Mutations in an Antibody Fv Against an N-Acetyltransferase from Pelagicoccus

The target is an N-acetyltransferase from Pelagicoccus; the chain shown may be one domain of it.

Target sequence: MNNSPVPVLHDAAACKFYTDDGAYLLYSRESDILRIEHVFVPDHLRGQSLAAHLVKQAVAYSDSIGTKVRPICSYAKAFLERSPELHKSIVAPSPPGTPQSDFAGQT

Starting antibody Fv, with heavy chain (HC) and light chain (LC) each numbered sequentially from its own first residue: VH: QVQLVESGGGVVQPGRSLRLSCAASGFTFSSYGMHWVRQTTGKGLEWVAIIFIKGSVKYYADSVKGRLTISRDNSKNTLYLQMNSLRVEDTALYYCARARTKRRSYGDAFDIWGQGTMVTVSS VL: DIQMTQSPSTLSASVGDRVTITCRASQSVYKLLAWYQQKPGKAPNLLIYKASTLQSGVPSRFSGSGSGTEFTLTISSLQPDDFATYYCQQGDGYSTFGQGTRVEIK

The two are predicted to dock like this:
């Protein structure tokens, strides 16, 4: 494991955060909401907190542009649920009768 | 003209090795991620491997891990696939393909393909 | 692995018909979906990427739609040049392809 954070780069035109090693996060804009749509981390890079780093960068960007984050992908949902320090930056949980788009892990 | 040309296919026995080459021309090879994709009548198209613009970053399909190795030589505009411990199920037409985007982010589709080189693994 | 399932496997159509091919992913791929056309003895040709963006040089009778798990390729008025096999592909690092849909002359 290297001793430095892997640099996360941002391609705003492609709505993507990424690393040179092939990890990435894709998002979209819906009015004042930044939707975290997809996170991919190559298998051998898992366990290095890379997906968490990508989500944190997306949340920081969302804060900087005055939006709230809606986690769509299952990793982002789980990570943000266990990260109470970031709850101010995400949309509140949906009320009963939740629209399909709010929870990727529906049964 | 933008072109990819594969070579090095042939007929080999199981357990043997082959090295495929893909010569690129008409574009800045070093700016693109490159892939190998293979095709059989029974399974259709199957992705095999990717190599990033820096040749040290590579990923493989589970079916070929540990046996096939993708590499590139940017100074020769050439992509390679070293195929070891070949199995009958590796019999296929092998294409090289260029990732569409030339940014450091990864290709989401393949916009340029070669015509393929045939690999037949049989006794 | 993300499984990509196309339907139908074979489709018979006449020149001028509207043709629709469906691709379903086993889990969400967002809009990371491409469509290819392949004729016998030739390499695949990219038609559409990011679910709905036409590749340069592809006729406007081709269109793509969908996101998440359900995607559609539509040919609005089939031409003689369009009889071919079509593949969907979820696309990047660990790509997978659908099994293909052959469009034949009725």

No laboratory measurements were made: the structures and the effects on binding described here are all computational predictions.

Trial 1 introduced HC Y106S and LC S28N into the starting design. Following these mutations, the binder–target complex was predicted to show impaired binding, so the template was unchanged. HC Y106 lies in CDR-H3, the third hypervariable loop of the heavy chain, and its ring rested against target G22 and Y24. LC S28, in CDR-L1, made only slight contact with target H38. The variant could not be placed reliably, so its new contacts are unknown. Serine is small and has no ring, and the loss of aromatic surface beside Y24 probably mattered, although the two mutations were not separated.

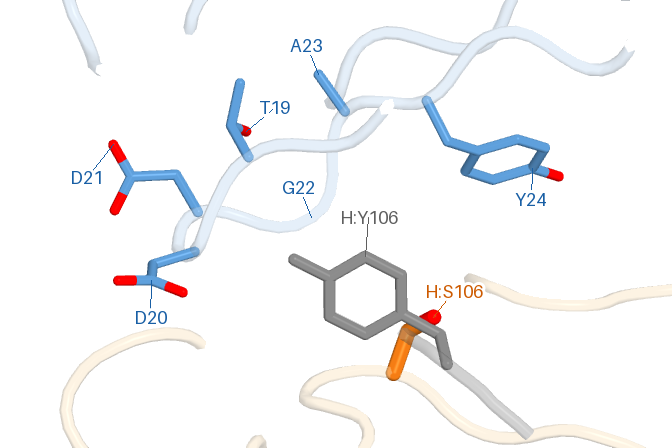
HC Y106S near target G22 and Y24, with the old side chain gray, the new one orange and the target's residues blue; the variant is laid onto the earlier design's pose. Throughout, dashed lines are the polar contacts of just the one model drawn; the discussion ignores those that don't recur across predictions.

Trial 2 paired HC Y106W with LC Y30E. The interaction made by this variant was predicted to lose strength against the template, which stayed as it was. Tryptophan would have kept an aromatic group at HC 106, facing target G22 and Y24. LC Y30, in CDR-L1, lay against target L26, E37 and H38. Glutamate there replaces a ring with a negative charge close to the negative charge of target E37, a likely source of repulsion. No dependable model of the variant was obtained, and the pair leaves the effect of Y106W alone undecided.

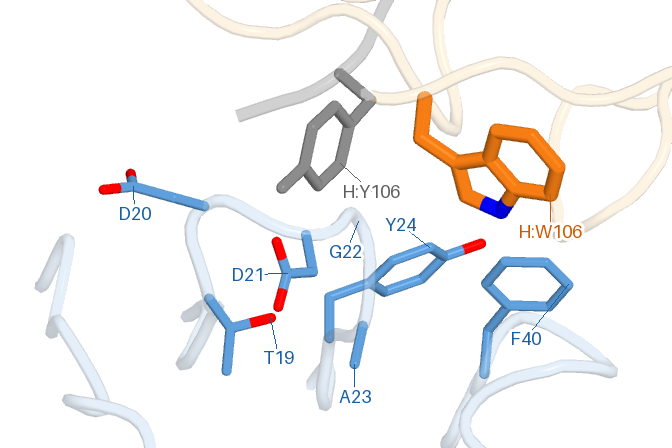
HC Y106W near target G22, Y24 and F40, with the variant laid onto the earlier design's pose.

Trial 3 combined HC Y106I with LC S28H. In terms of binding, this pair was computed to be a step backward from the template, and neither mutation was kept. Isoleucine is greasy, as the contact with target G22 and Y24 might allow, but it is not aromatic, which may be why it did not replace tyrosine well. LC S28H put a larger ring near target H38, where serine had made little contact. The model gave no trustworthy placement for either new side chain, so the loss cannot be divided between them.

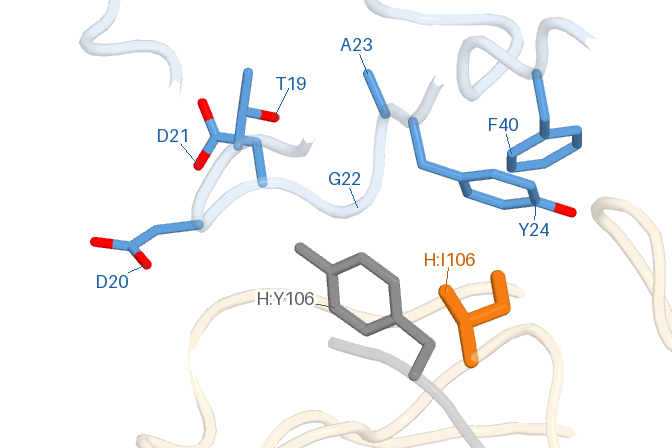
HC Y106I near target G22 and Y24, with the variant laid onto the earlier design's pose.

Trial 4 changed the light chain twice, with S28K and Y94R. If the template was edited in this way, it was expected to bind the target less strongly, and it was therefore retained. LC Y94, in CDR-L3, sat against target F40 and D43, and its side chain made a hydrogen bond to the backbone of D43. Arginine could in principle be attracted to the negative charge of D43, but it gives up the aromatic ring beside F40, and that loss may have weighed more. The variant's contacts could not be modelled with confidence, and S28K may have contributed.

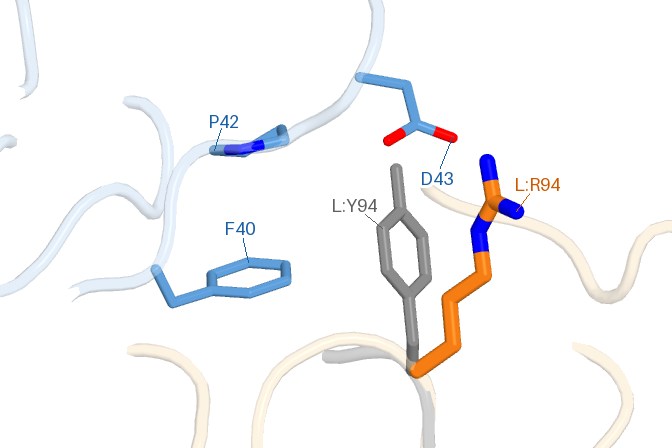
LC Y94R near target F40, P42 and D43, with the variant laid onto the earlier design's pose.

Trial 5 placed two mutations side by side in CDR-H3, HC Y106T and HC G107E. Following them, the complex was predicted to show greatly improved binding, and both were carried into the new template. HC G107 had made no lasting contact with the target. E107 lay against target K16 and Y24 and formed a salt bridge with K16, a natural match of negative with positive charge. T106 gave up the ring contacts of tyrosine, but its side chain made a hydrogen bond to the backbone of target G22. The whole pose also shifted, and HC F52 gained contact with target D21. The new salt bridge is a reasonable explanation for the gain, though the two mutations were not tested apart.

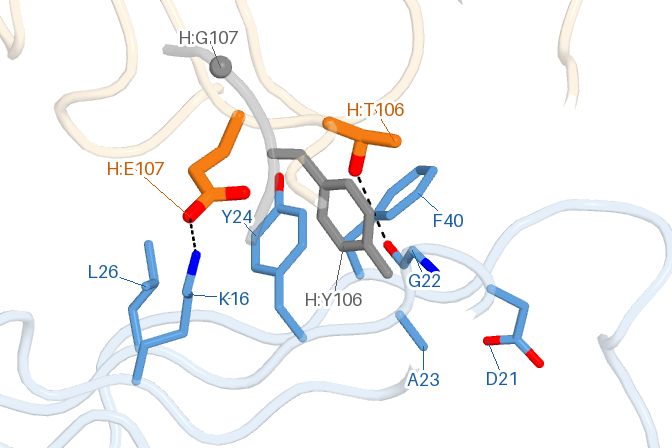
HC Y106T and G107E near target K16, G22 and Y24.

Trial 6 tested LC L32I and LC Y94K. The interaction made by this variant was predicted to lose a great deal of strength against the template, and both mutations were dropped. LC L32, in CDR-L1, filled space against target Y24 and L26. Isoleucine is equally greasy but differently shaped. LC Y94 touched target F40 and held the backbone of D43 through its side chain; lysine, like arginine before it, offers a positive charge in place of the ring. Removing that ring may again have been costly, but the variant had no reliable pose and the shares of the two mutations are unknown.

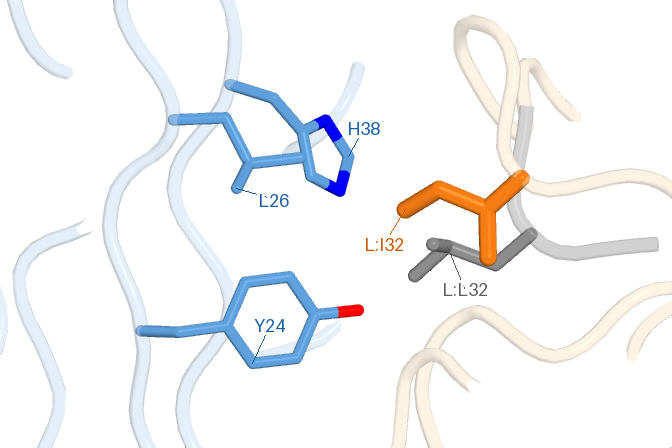
LC L32I near target Y24 and L26.

Trial 7 brought proline into both chains, as HC E107P and LC G93P. In terms of binding, the pair was computed to be a large step backward from the template, which remained in place. P107 had no lasting contact with the target, so the salt bridge to K16 was gone, as expected for a side chain without charge. LC G93, in CDR-L3, had made a hydrogen bond from its own backbone to target Y24; P93 rested against F40 instead. HC T106 now reached K16 and Y24 but released the backbone of G22. HC F52 lost D21, and LC Y94 lost its bond to the backbone of D43.

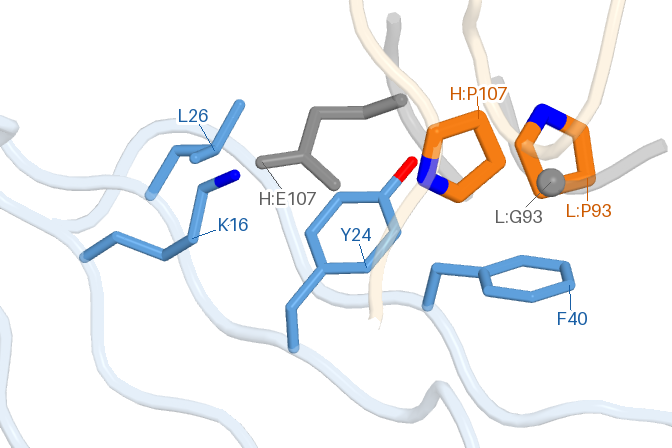
HC E107P and LC G93P near target K16, Y24 and F40.

Trial 8 joined HC Y59W to LC G93N. If the template was edited with this pair, it was expected to bind the target far less strongly, and the pair was not adopted. HC Y59, in CDR-H2, touched target P42 and H44, and its side chain made a hydrogen bond to the backbone of D21. Tryptophan is aromatic too, but it is bulkier and lacks tyrosine's hydroxyl group, so it may not have replaced both roles. LC G93N added a side chain where glycine had none. No firm model of the new contacts was available.

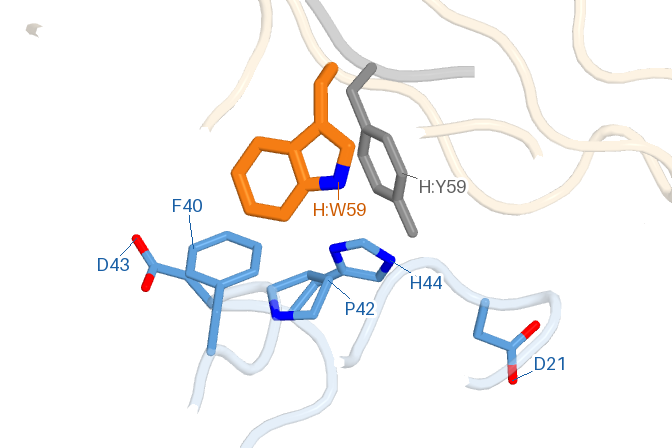
HC Y59W near target D21, P42 and H44.

Trial 9 made two HC mutations, V57I and E107I. Following them, the complex was predicted to show badly impaired binding, and the template was left alone. HC V57, in CDR-H2, lay against target D21, and isoleucine there is only slightly larger. The change at HC 107 was more drastic: isoleucine has no charge with which to hold target K16. That is the likelier reason for the loss, but the variant could not be placed with confidence, and V57I was not tested by itself.

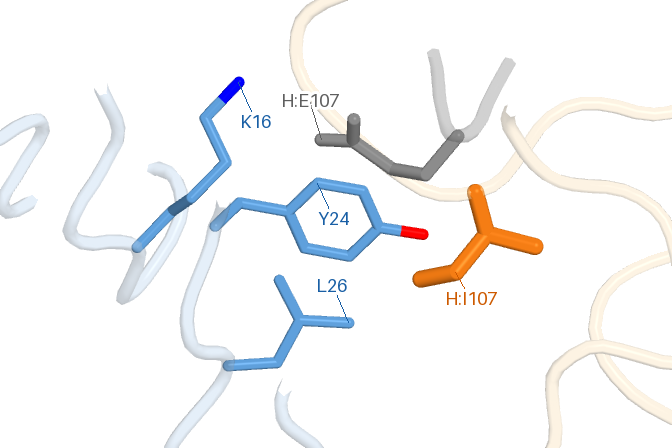
HC E107I near target K16 and Y24.

Trial 10 used asparagine twice, as HC V57N and LC D92N. The interaction made by this variant was predicted to lose much of its strength against the template, so neither mutation was carried forward. HC V57N put a polar group beside target D21. LC D92, in CDR-L3, had hydrogen bonds to target Y24 and H38 and also lay against H38. Asparagine is close to aspartate in size but neutral, so the missing negative charge may have counted. The model of the variant was too uncertain to show which contacts survived.

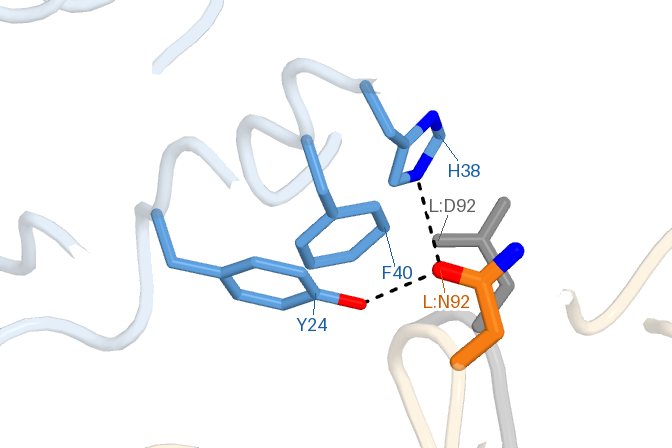
LC D92N near target Y24 and H38.

Trial 11 altered two LC positions, with Y30F and D92E. In terms of binding, the pair was computed to be a large step backward from the template, and it was rejected. Phenylalanine keeps the ring that lay against target L26, E37 and H38 but loses the hydroxyl. Glutamate keeps the charge of D92 but is longer, and may not have fitted as well against Y24 and H38. The variant's placement was unreliable, so this remains a guess, and the two changes cannot be told apart.

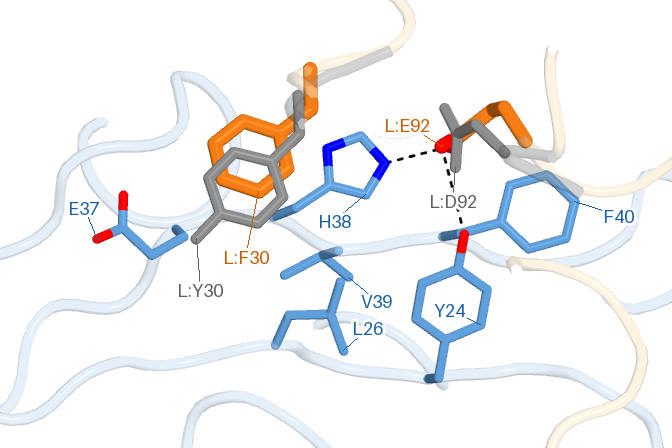
LC Y30F and D92E near target Y24, L26, E37 and H38.

Trial 12 returned to CDR-H3 with HC R103A and HC T106W. If the template was edited with this pair, it was expected to bind the target more strongly, and both mutations joined the template. HC R103 had made only marginal contact with target Y18, and A103 made none that lasted. W106 lay against target G22, Y24 and F40; its side chain kept the hydrogen bond to the backbone of G22, and its own backbone made another to K16. There were costs: E107 lost its contact and salt bridge with K16, and F52 lost D21. The broad aromatic surface of W106 may have outweighed them.

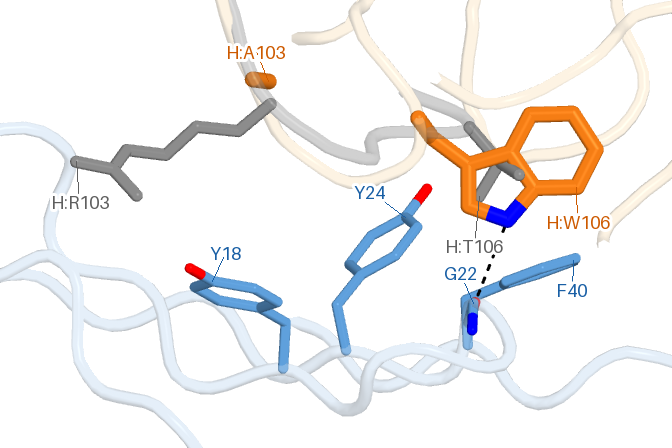
HC R103A and T106W near target Y18, G22, Y24 and F40.

Trial 13 changed LC S28T and LC D92N. Following these mutations, the complex was predicted to show badly impaired binding, and the template stood. T28 made no lasting contact with the target. N92, modelled reliably this time, kept the hydrogen bonds to target Y24 and H38 and the contact with H38. HC R104 and S105 even gained contact with Y18, and LC Y30 gained a hydrogen bond to H38. Against this, LC L32 lost Y24, and LC Y94 lost its bond to the backbone of D43. Those losses may have contributed, but the contacts do not fully explain so large a drop.

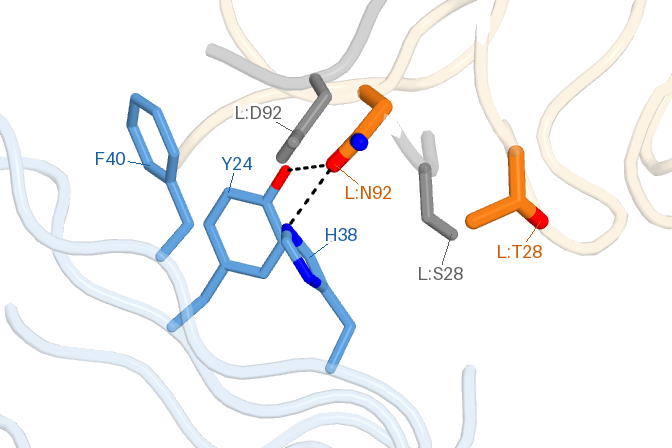
LC S28T and D92N near target Y24 and H38.

Trial 14 made HC G33Q, in CDR-H1, and HC G55S, in CDR-H2. The interaction made by this variant was predicted to gain strength over the template, and both mutations were carried forward. Neither position had a lasting contact with the target before or after. The differences appeared in CDR-H3: HC R104 now touched target Y18, and S105 touched K16 and made a hydrogen bond to it, while the side chain of W106 released the backbone of G22. Any help from the two mutations was therefore indirect, and the contacts do not show how it arose.

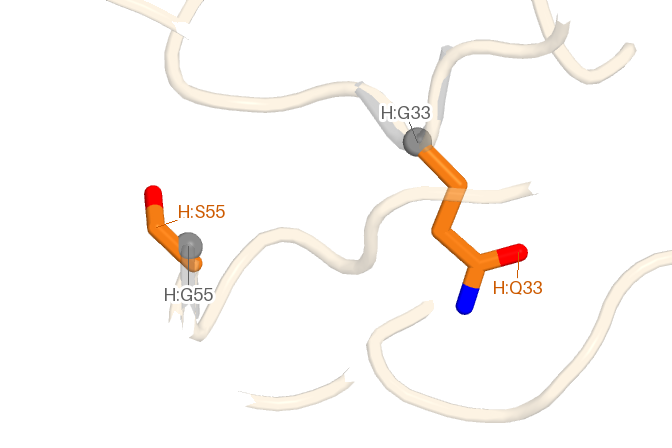
HC G33Q and G55S, with no target residue close enough to be drawn.

Trial 15 paired HC F52D with HC W106A. In terms of binding, this was computed to be a large step backward from the template, which was kept. HC F52, in CDR-H2, lay against target G22, and W106 covered G22, Y24 and F40. Both mutations removed an aromatic ring, and the loss of that surface is the probable reason for the drop. The variant had no dependable pose, and the share of each mutation is unknown.

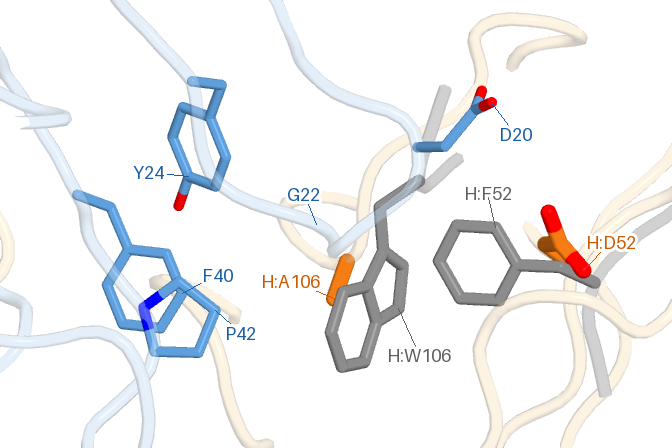
HC F52D and W106A near target G22, Y24 and F40.

Trial 16 combined HC V57N with LC Y94M. If the template was edited with this pair, it was expected to bind the target less strongly, and neither change was retained. N57 looked favorable by itself: it stayed against target D21, and its side chain made a hydrogen bond to the backbone of D20. M94, however, kept only a faint contact with F40, losing P42, D43 and the hydrogen bond to D43's backbone. The salt bridge between HC E107 and target K16 also disappeared. Methionine, flexible and without a ring or hydroxyl, was probably a poor substitute for tyrosine.

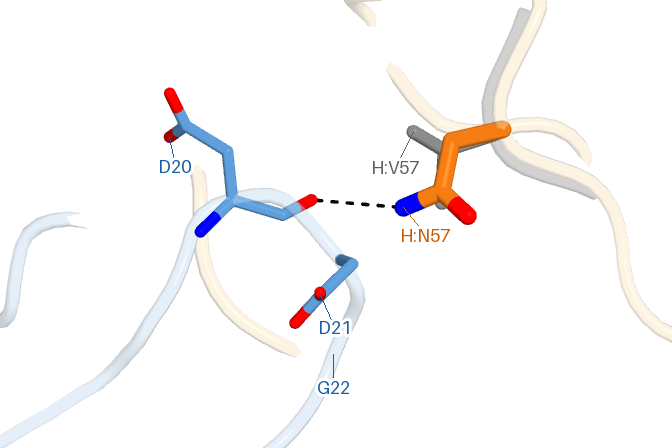
HC V57N near target D20, D21 and G22.

Trial 17 changed neighboring CDR-H3 residues, with HC S105G and HC W106F. Following these mutations, the complex was predicted to show impaired binding, and the template was not replaced. F106 preserved the contacts with target G22, Y24 and F40 and the hydrogen bond from its backbone to K16. G105, with no side chain, lost serine's hydrogen bond to K16 and its contact with K16 and Y18. The salt bridge from E107 to K16 was lost as well. The missing interactions around K16 may explain the result better than the exchange of one aromatic residue for another.

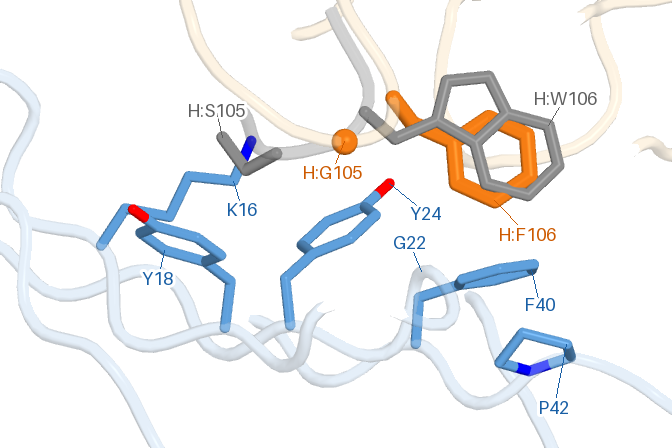
HC S105G and W106F near target K16, Y18, G22, Y24 and F40.

The best design was therefore the variant from trial 14, which carries HC G33Q, G55S, R103A, Y106W and G107E and has an unchanged light chain. It was predicted to bind far more strongly than the starting design.

Final design, HC and LC: VH: QVQLVESGGGVVQPGRSLRLSCAASGFTFSSYQMHWVRQTTGKGLEWVAIIFIKSSVKYYADSVKGRLTISRDNSKNTLYLQMNSLRVEDTALYYCARARTKARSWEDAFDIWGQGTMVTVSS VL: DIQMTQSPSTLSASVGDRVTITCRASQSVYKLLAWYQQKPGKAPNLLIYKASTLQSGVPSRFSGSGSGTEFTLTISSLQPDDFATYYCQQGDGYSTFGQGTRVEIK

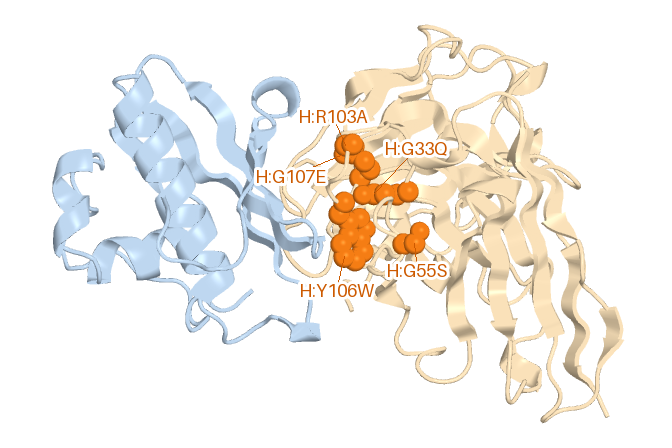
The whole final complex, with the target pale blue, the binder pale orange and the side chains that differ from the start shown as orange spheres.

Taken together, the predictions favored a binder that meets this target with aromatic side chains at its center and well-placed charged or polar groups at the edges. At HC 106, a large aromatic residue suited target G22, Y24 and F40. Tryptophan was in the best design, yet it had failed earlier alongside LC Y30E, so its surroundings mattered. Small or non-aromatic residues there did poorly, except threonine when it arrived with E107.

Target K16 favored a negative partner. Glutamate at HC 107 could supply it, and proline and isoleucine, each tested with a second mutation, came with large predicted losses. The salt bridge was not present in every good model, so it should be read as helpful rather than essential. Serine at HC 105 added a polar contact with K16.

On the light chain, the predictions favored keeping tyrosine at 94, where arginine, lysine and methionine all appeared in weaker variants, and tyrosine at 30, where glutamate and phenylalanine did. They also favored aspartate at 92: asparagine and glutamate both accompanied large losses, even when asparagine kept the same contacts. Leucine at 32 and glycine at 93 were best left alone on the limited evidence available. In CDR-H2, the same caution applied to F52, V57 and Y59, though asparagine at 57 made sound contacts and was never tested alone.

What the predictions advised against was removing aromatic surface near Y24 and F40, giving up the negative charge facing K16, and placing a negative charge near E37. Most of these mutations were made in pairs, so each lesson about a single position is a well-founded suspicion, best checked by testing that mutation by itself.